# Changing a nanobody against a Bacteroidota response regulator

Our target is a response regulator from Bacteroidota, or possibly one domain of it: MKNSKKTILVIEDEDFISGLIAKSLREEGYNVIVTSDYKSSIKVIDTAIIDLIVSDVMLPYTGGLDIAEYVKNDARNKDVPVILVTGMDKDVISTTAINVTAILSKPFDMLELVDLVNNSLSRKPAKNEGTGQ

Our starting binder is this nanobody, numbered sequentially along its chain: EVQLVESGGGLVQPGGSLRLSCAASGRTSGIFAYGWFRQAPGQEREFVALIMAKSGSTDYSDSAKGRFTISRDNAKNTVYLQMNSLKPEDTGVYFCAAVNPRSVSEPYWGQGTQVTVSS

Predicted structure:
Amino acid sequence: MKNSKKTILVIEDEDFISGLIAKSLREEGYNVIVTSDYKSSIKVIDTAIIDLIVSDVMLPYTGGLDIAEYVKNDARNKDVPVILVTGMDKDVISTTAINVTAILSKPFDMLELVDLVNNSLSRKPAKNEGTGQ
Amino acid sequence: EVQLVESGGGLVQPGGSLRLSCAASGRTSGIFAYGWFRQAPGQEREFVALIMAKSGSTDYSDSAKGRFTISRDNAKNTVYLQMNSLKPEDTGVYFCAAVNPRSVSEPYWGQGTQVTVSS
Repeated sequence: MKNSKKTILVIEDEDFISGLIAKSLREEGYNVIVTSDYKSSIKVIDTAIIDLIVSDVMLPYTGGLDIAEYVKNDARNKDVPVILVTGMDKDVISTTAINVTAILSKPFDMLELVDLVNNSLSRKPAKNEGTGQ
Repeated sequence: EVQLVESGGGLVQPGGSLRLSCAASGRTSGIFAYGWFRQAPGQEREFVALIMAKSGSTDYSDSAKGRFTISRDNAKNTVYLQMNSLKPEDTGVYFCAAVNPRSVSEPYWGQGTQVTVSS
């Protein structure tokens, strides 16, 4: 039982934004891994225990929707909450992002993101089965 | 709103040092974080350093680690970038940025200050 902290994967290619998100979540007591593209994100998802994913929709070459789909089709990680952060029209993204926990529109509120992460990880009776999430 | 004015740029020899300043004015009490960015001719603006306004926690790009230090004087609403061991690759226009927590992806920007590292 060396580390009981929840681990959040932040997928964002803008270093300033990813840095701000990571700092904010670490101040809340989370472990944070930051990646900037699809390939490195999948490697982390496959090799680490991830409790929640925050992903920008608009990543180079592949998007955060592709990450969300990968996670939902992976038996190990299908119940990992995914929060998308997007500059896209909410009506457009809502019709295509059917298996994500939440969507935040850019420009987003950092306090709202932190609250959403906290709530997604602290709601217990119906969602949590004691699987290490 | 928030206005940012950078100063302290100039011409310096390789190995030299500069201290950049960013004076913030206006509604600064709502600022969540400050950052420094730089832009070389023909290149995109790149992240250099950030500082969280409340906690003072900092982060740096790989190229800045160990050579640059971001800091803040709370009383003066001024953010600094101490740049040591400067290299020609550090040449560019340096921009200060400030973000409100409600629109983190849309920073306020200063006009920039030129740093030139050349012998």

All the structures and binding effects here are computed, not measured.

## S103P

We begin in the binder's CDR3 with S103P. Ser103 only grazes the target's Pro107 and Phe108. The change is expected to lower affinity sharply, so we keep the starting design. The mutant cannot be placed reliably on the target; perhaps proline restricts the backbone in a way this loop cannot accommodate.

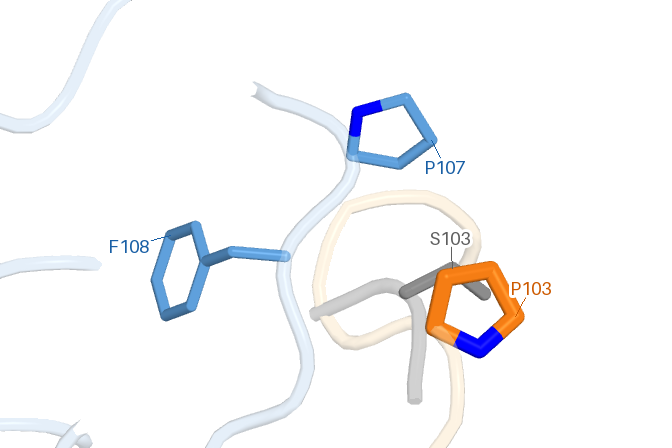
S103P beside target Pro107 and Phe108, with the old side chain gray, the new one orange and target residues blue. Each close-up shows one of several predicted models, with close polar atoms joined by dashes; the text follows the consensus of the predictions, so the two can differ.

## P107T

P107T changes the binder's own Pro107, a CDR3 residue that brushes target Phe16. If it goes ahead, the starting design is predicted to remain by far the better binder. Threonine hardly reaches Phe16 either, and binder Ser105 gains contact with target Pro107, so the contacts don't explain the loss.

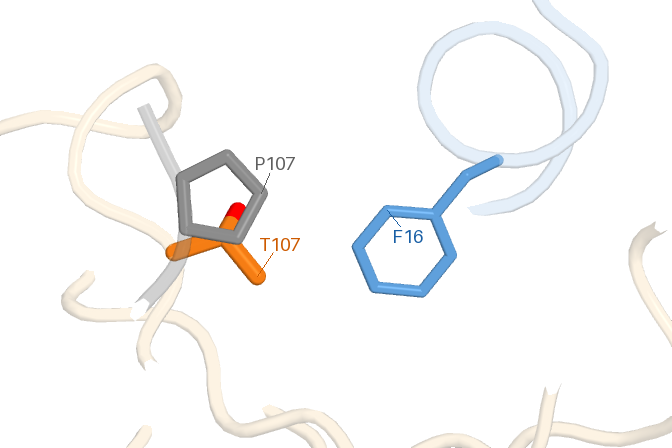
P107T beside target Phe16.

## L50I and R102I

Now we pair L50I with R102I. Leu50, in CDR2, rests against target Phe16, Gly19 and Leu20, while Arg102, in CDR3, skims target Pro107, Phe108 and Asp109. Computed against the starting design, the outcome is strongly negative for binding. No dependable bound structure emerges. Isoleucine's branch near the backbone may fit the target helix poorly at position 50, but either change could be responsible.

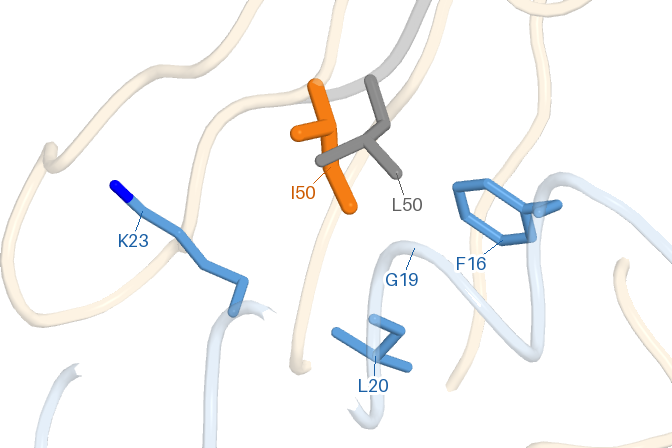
L50I with target Phe16, Gly19, Leu20 and Lys23.

## F32L and R102H

This mutant combines F32L and R102H. Phe32, in CDR1, lies against target Met110, and Arg102, as we saw, only skims the target. With these changes on the binder, predicted binding goes up, and we carry both forward.

Leu32 keeps the Met110 contact. His102 hydrogen-bonds to target Asp109 and sits against both Asp109 and Leu111, while binder Val99 picks up target Leu20. The histidine's closer fit is a plausible reason, although we can't separate the two changes.

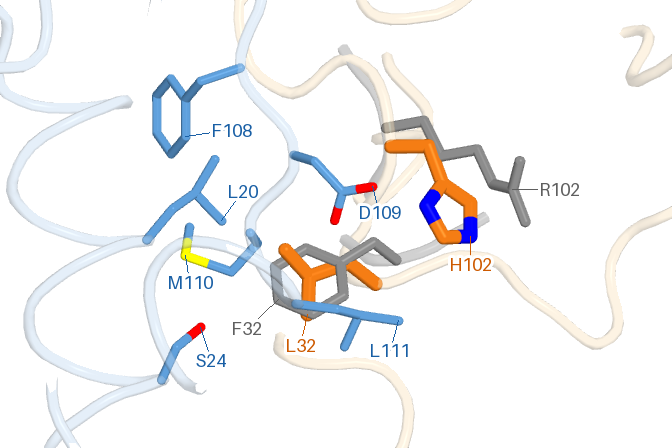
R102H and F32L with target Leu20, Asp109, Met110 and Leu111.

## P107Y

Next comes P107Y. In the best design so far, binder Pro107 has no lasting contact with the target. Should this change be made, recognition of the target is predicted to improve, so we keep it. Tyr107 settles against target Phe16, though binder Leu50 loses target Leu20. The larger side chain probably covers hydrophobic surface that proline and threonine can scarcely reach.

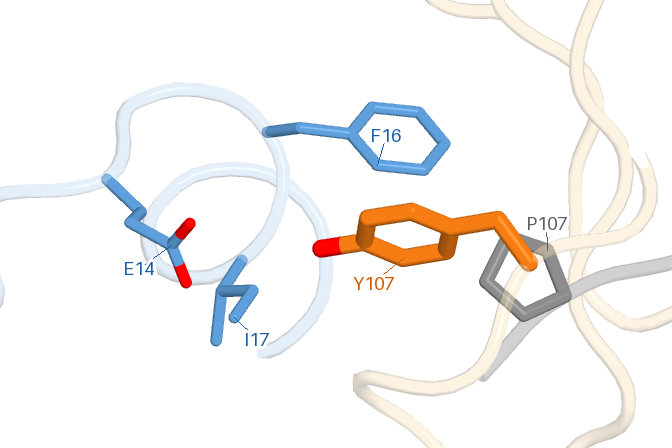
P107Y with target Glu14, Phe16 and Ile17.

## P101V

P101V replaces a CDR3 proline whose backbone hydrogen-bonds to the backbone of target Met110. The change is expected to raise affinity, and it joins F32L, R102H and P107Y.

Val101 preserves that bond and adds contact with target Leu111, which binder His102 gives up. Binder Ala33 and Leu50 now both meet target Leu20. Valine may supply a useful nonpolar contact while letting the loop settle differently.

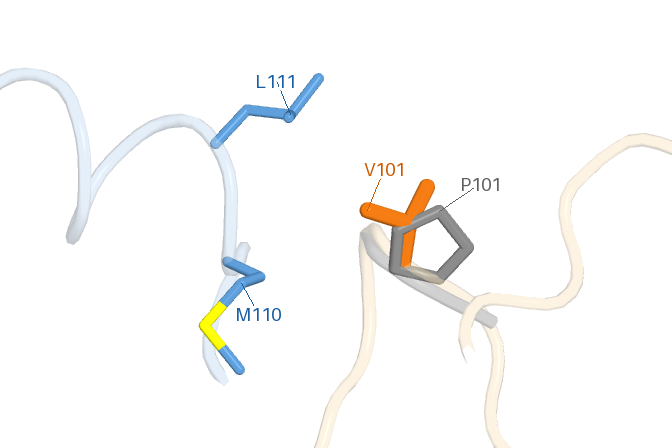
P101V with target Met110 and Leu111.

## G35D and S105R

Here we have G35D with S105R. Gly35, in CDR1, is just within reach of target Phe16, and Ser105, in CDR3, leans on target Lys106. If these go ahead, the best design so far is predicted to remain much the stronger binder.

Arg105 forms salt bridges with target Glu12 and Glu14 and touches Ile17 and Lys106, but this brings its positive charge close to the lysine's. Binder Ala33, Phe47 and Ser57 lose packing against target Leu20, Asp15 and Lys23, respectively. Repulsion, or the cost of putting aspartate near a hydrophobic ring, may outweigh the salt bridges.

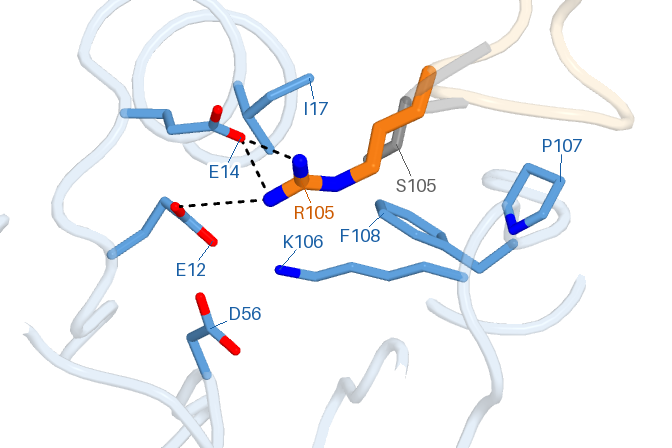
S105R with target Glu12, Glu14, Ile17 and Lys106.

## V99Y and S105I

V99Y and S105I both fall in CDR3, where Val99 contacts target Phe16 and Ser105 contacts target Lys106. Computed against the best design so far, the result is a large loss of binding. We have no trustworthy complex to inspect. Tyrosine may crowd Phe16, but the isoleucine could also be at fault.

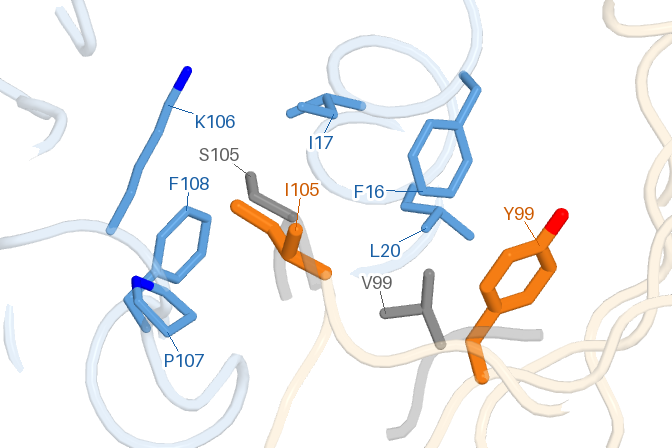
S105I and V99Y with target Phe16, Ile17, Leu20 and Lys106.

## S103A

With S103A we return to the serine that grazes target Pro107 and Phe108. Predicted binding is about flat, so the serine stays. Alanine makes the same faint contacts. That suggests the hydroxyl matters little, and that proline's earlier problem lies in its ring and backbone.

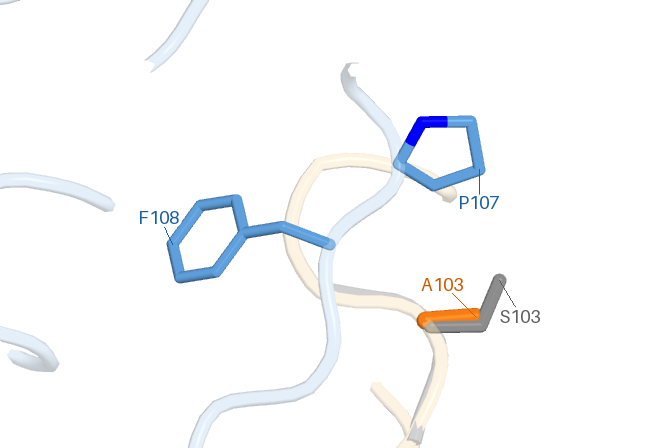
S103A beside target Pro107 and Phe108.

## L32D

L32D changes the CDR1 leucine that now nestles against target Leu20 and Met110. Should it be made, recognition is predicted to deteriorate badly. Asp32 holds no stable contact with the target, probably because a short, charged side chain prefers water to this hydrophobic patch.

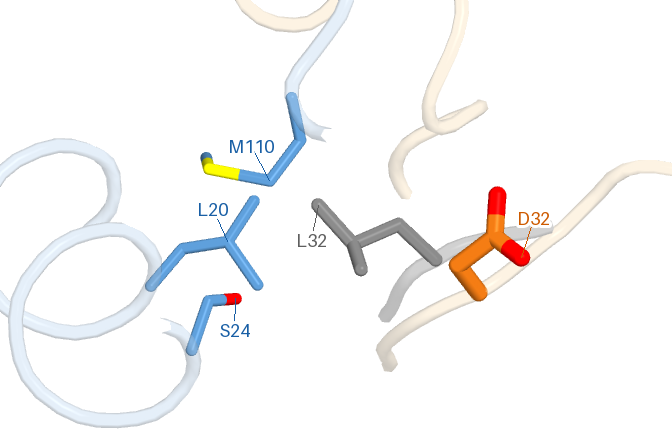
L32D with target Leu20, Ser24 and Met110.

## H102N

Consider H102N. Binder His102 lies against target Asp109 and hydrogen-bonds to it. The change is expected to leave affinity roughly intact, and we retain histidine. Asn102 only brushes target Phe108 and Asp109, so the hydrogen bond seems to contribute less than we might have supposed.

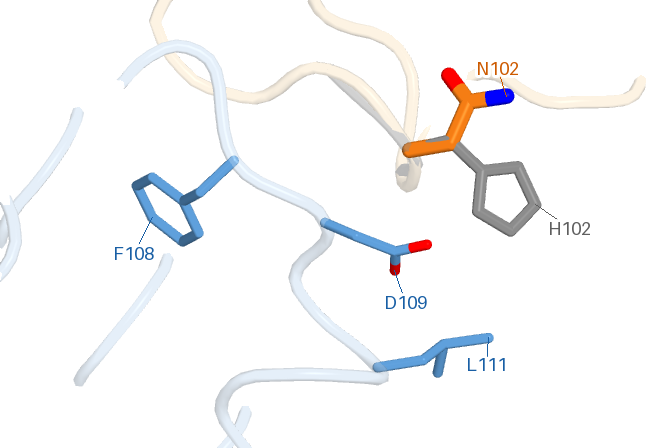
H102N with target Phe108, Asp109 and Leu111.

## H102K

H102K replaces that same histidine next to target Asp109. If it goes ahead, the best design so far is predicted to be about matched, so again histidine stays. Lys102 forms a salt bridge with Asp109. The attraction may only repay the cost of taking charges out of water and restraining a flexible side chain.

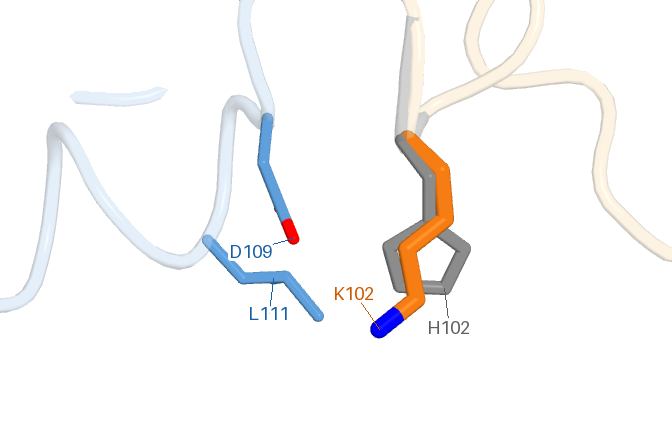
H102K with target Asp109 and Leu111.

## L32F and Y107F

This mutant restores a phenylalanine with L32F and removes a hydroxyl with Y107F. Binder Leu32 contacts target Leu20 and Met110, and Tyr107 now covers target Phe16 and Ile17. Computed against the best design so far, the outcome is negative for binding. Both new rings keep the same partners, so the contacts reveal neither the cause nor which change matters.

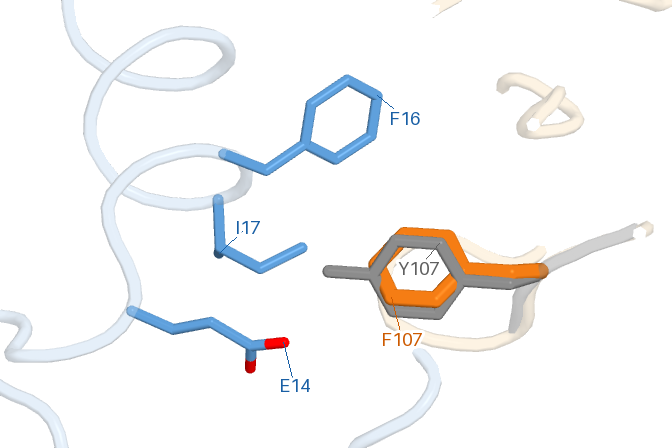
Y107F with target Glu14, Phe16 and Ile17.

## D59G and Y107L

Now take D59G with Y107L. Asp59, in CDR2, rests against target Lys23, and Tyr107 against target Phe16 and Ile17. With both changes on the binder, modelled binding stays about level, and we adopt neither.

Gly59 scarcely reaches Lys23, and Leu107 keeps only Phe16. Binder Ala33 and Ser57 also lose packing against target Leu20 and Lys23, respectively. Leucine may cover Phe16 well enough, although the two changes could be offsetting each other.

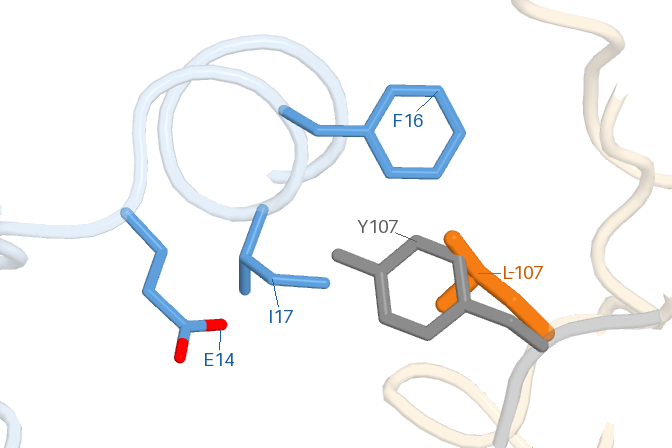
Y107L with target Glu14, Phe16 and Ile17.

## Y34P and S57G

Y34P and S57G come together. Tyr34, in CDR1, lightly contacts target Phe16, while Ser57, in CDR2, sits against target Lys23 and hydrogen-bonds to it. Should both be made, predicted recognition falls steeply. Neither new residue maintains a target contact, and binder Leu50 loses Lys23 too. The cause could be a looser hold on that lysine, proline distorting the binder's backbone, or both.

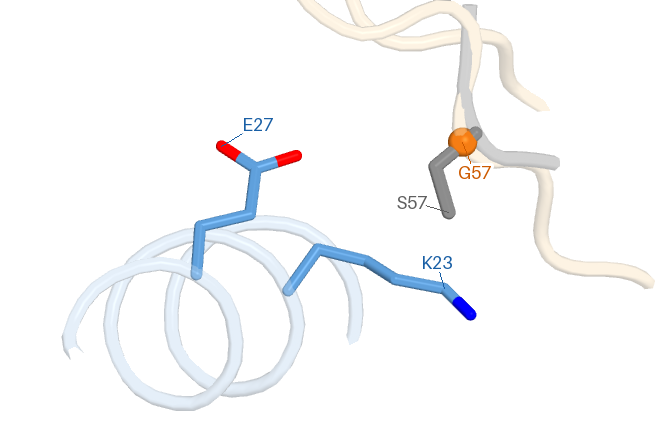
S57G with target Lys23 and Glu27.

## N100D and Y107P

Back in CDR3, we combine N100D with Y107P. Asn100 has no regular partner on the target, whereas Tyr107 has Phe16 and Ile17. The pair is expected to lower affinity. Asp100 finds no partner either, the restored proline only grazes Phe16, and binder Ala33 loses target Leu20. Uncovering Phe16 would fit what P107Y showed us, though the added charge may contribute.

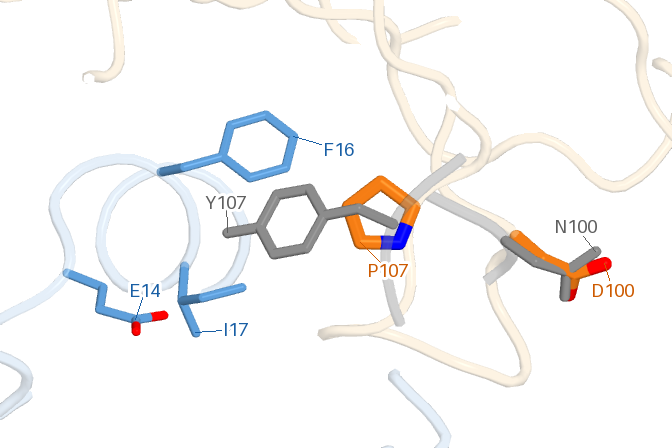
Y107P and N100D with target Glu14, Phe16 and Ile17.

## H102P

H102P again changes the histidine that touches and hydrogen-bonds to target Asp109. If it goes ahead, the best design so far is predicted to stay far ahead as a binder. Pro102 still contacts Asp109, with a modelled hydrogen bond between their backbones. However, binder Ala33 loses target Leu20, and Leu50 loses both Leu20 and Lys23. A stiffer loop may shift the binder's seating on the target helix.

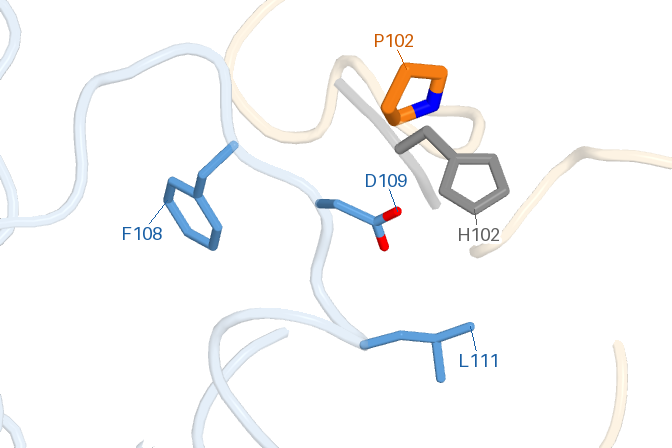
H102P with target Phe108, Asp109 and Leu111.

## F32L, P101V, R102H and P107Y together

These changes give our best design overall, which has a confidently modelled interface and is predicted to bind far better than the start.

Here is its sequence: EVQLVESGGGLVQPGGSLRLSCAASGRTSGILAYGWFRQAPGQEREFVALIMAKSGSTDYSDSAKGRFTISRDNAKNTVYLQMNSLKPEDTGVYFCAAVNVHSVSEYYWGQGTQVTVSS

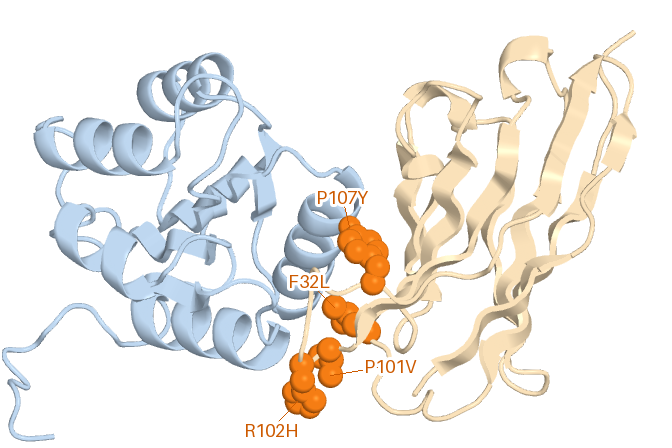
The whole final complex, with the target pale blue, the binder pale orange and the changed side chains as orange spheres.

So what does this target want? The predictions favor hydrophobic cover for its helix around Phe16, Ile17 and Leu20, supplied by binder Ala33, Phe37, Phe47, Leu50, Val99 and Tyr107. Position 107 favors a sizeable side chain that reaches Phe16: tyrosine, or possibly leucine. Position 32 favors a nonpolar residue such as leucine against target Leu20 and Met110. In the modelled CDR2, polar Ser55 meets target Glu27, while Ser57, the Thr58 backbone and Asp59 meet target Lys23.

In CDR3, Val101 and Val104 combine nonpolar contacts with backbone hydrogen bonds to target Met110 and Phe108. Position 102 accepts histidine, asparagine or lysine, and position 103 serine or alanine.

The predictions argue against aspartate at binder position 32, threonine at 107 and proline at 101, 102, 103 or 107. Changes at 34, 35, 50, 57, 99, 100 and 105 deserve caution, though we have seen them only in pairs. Overall, they favor preserving hydrophobic cover and backbone pairing over adding salt bridges.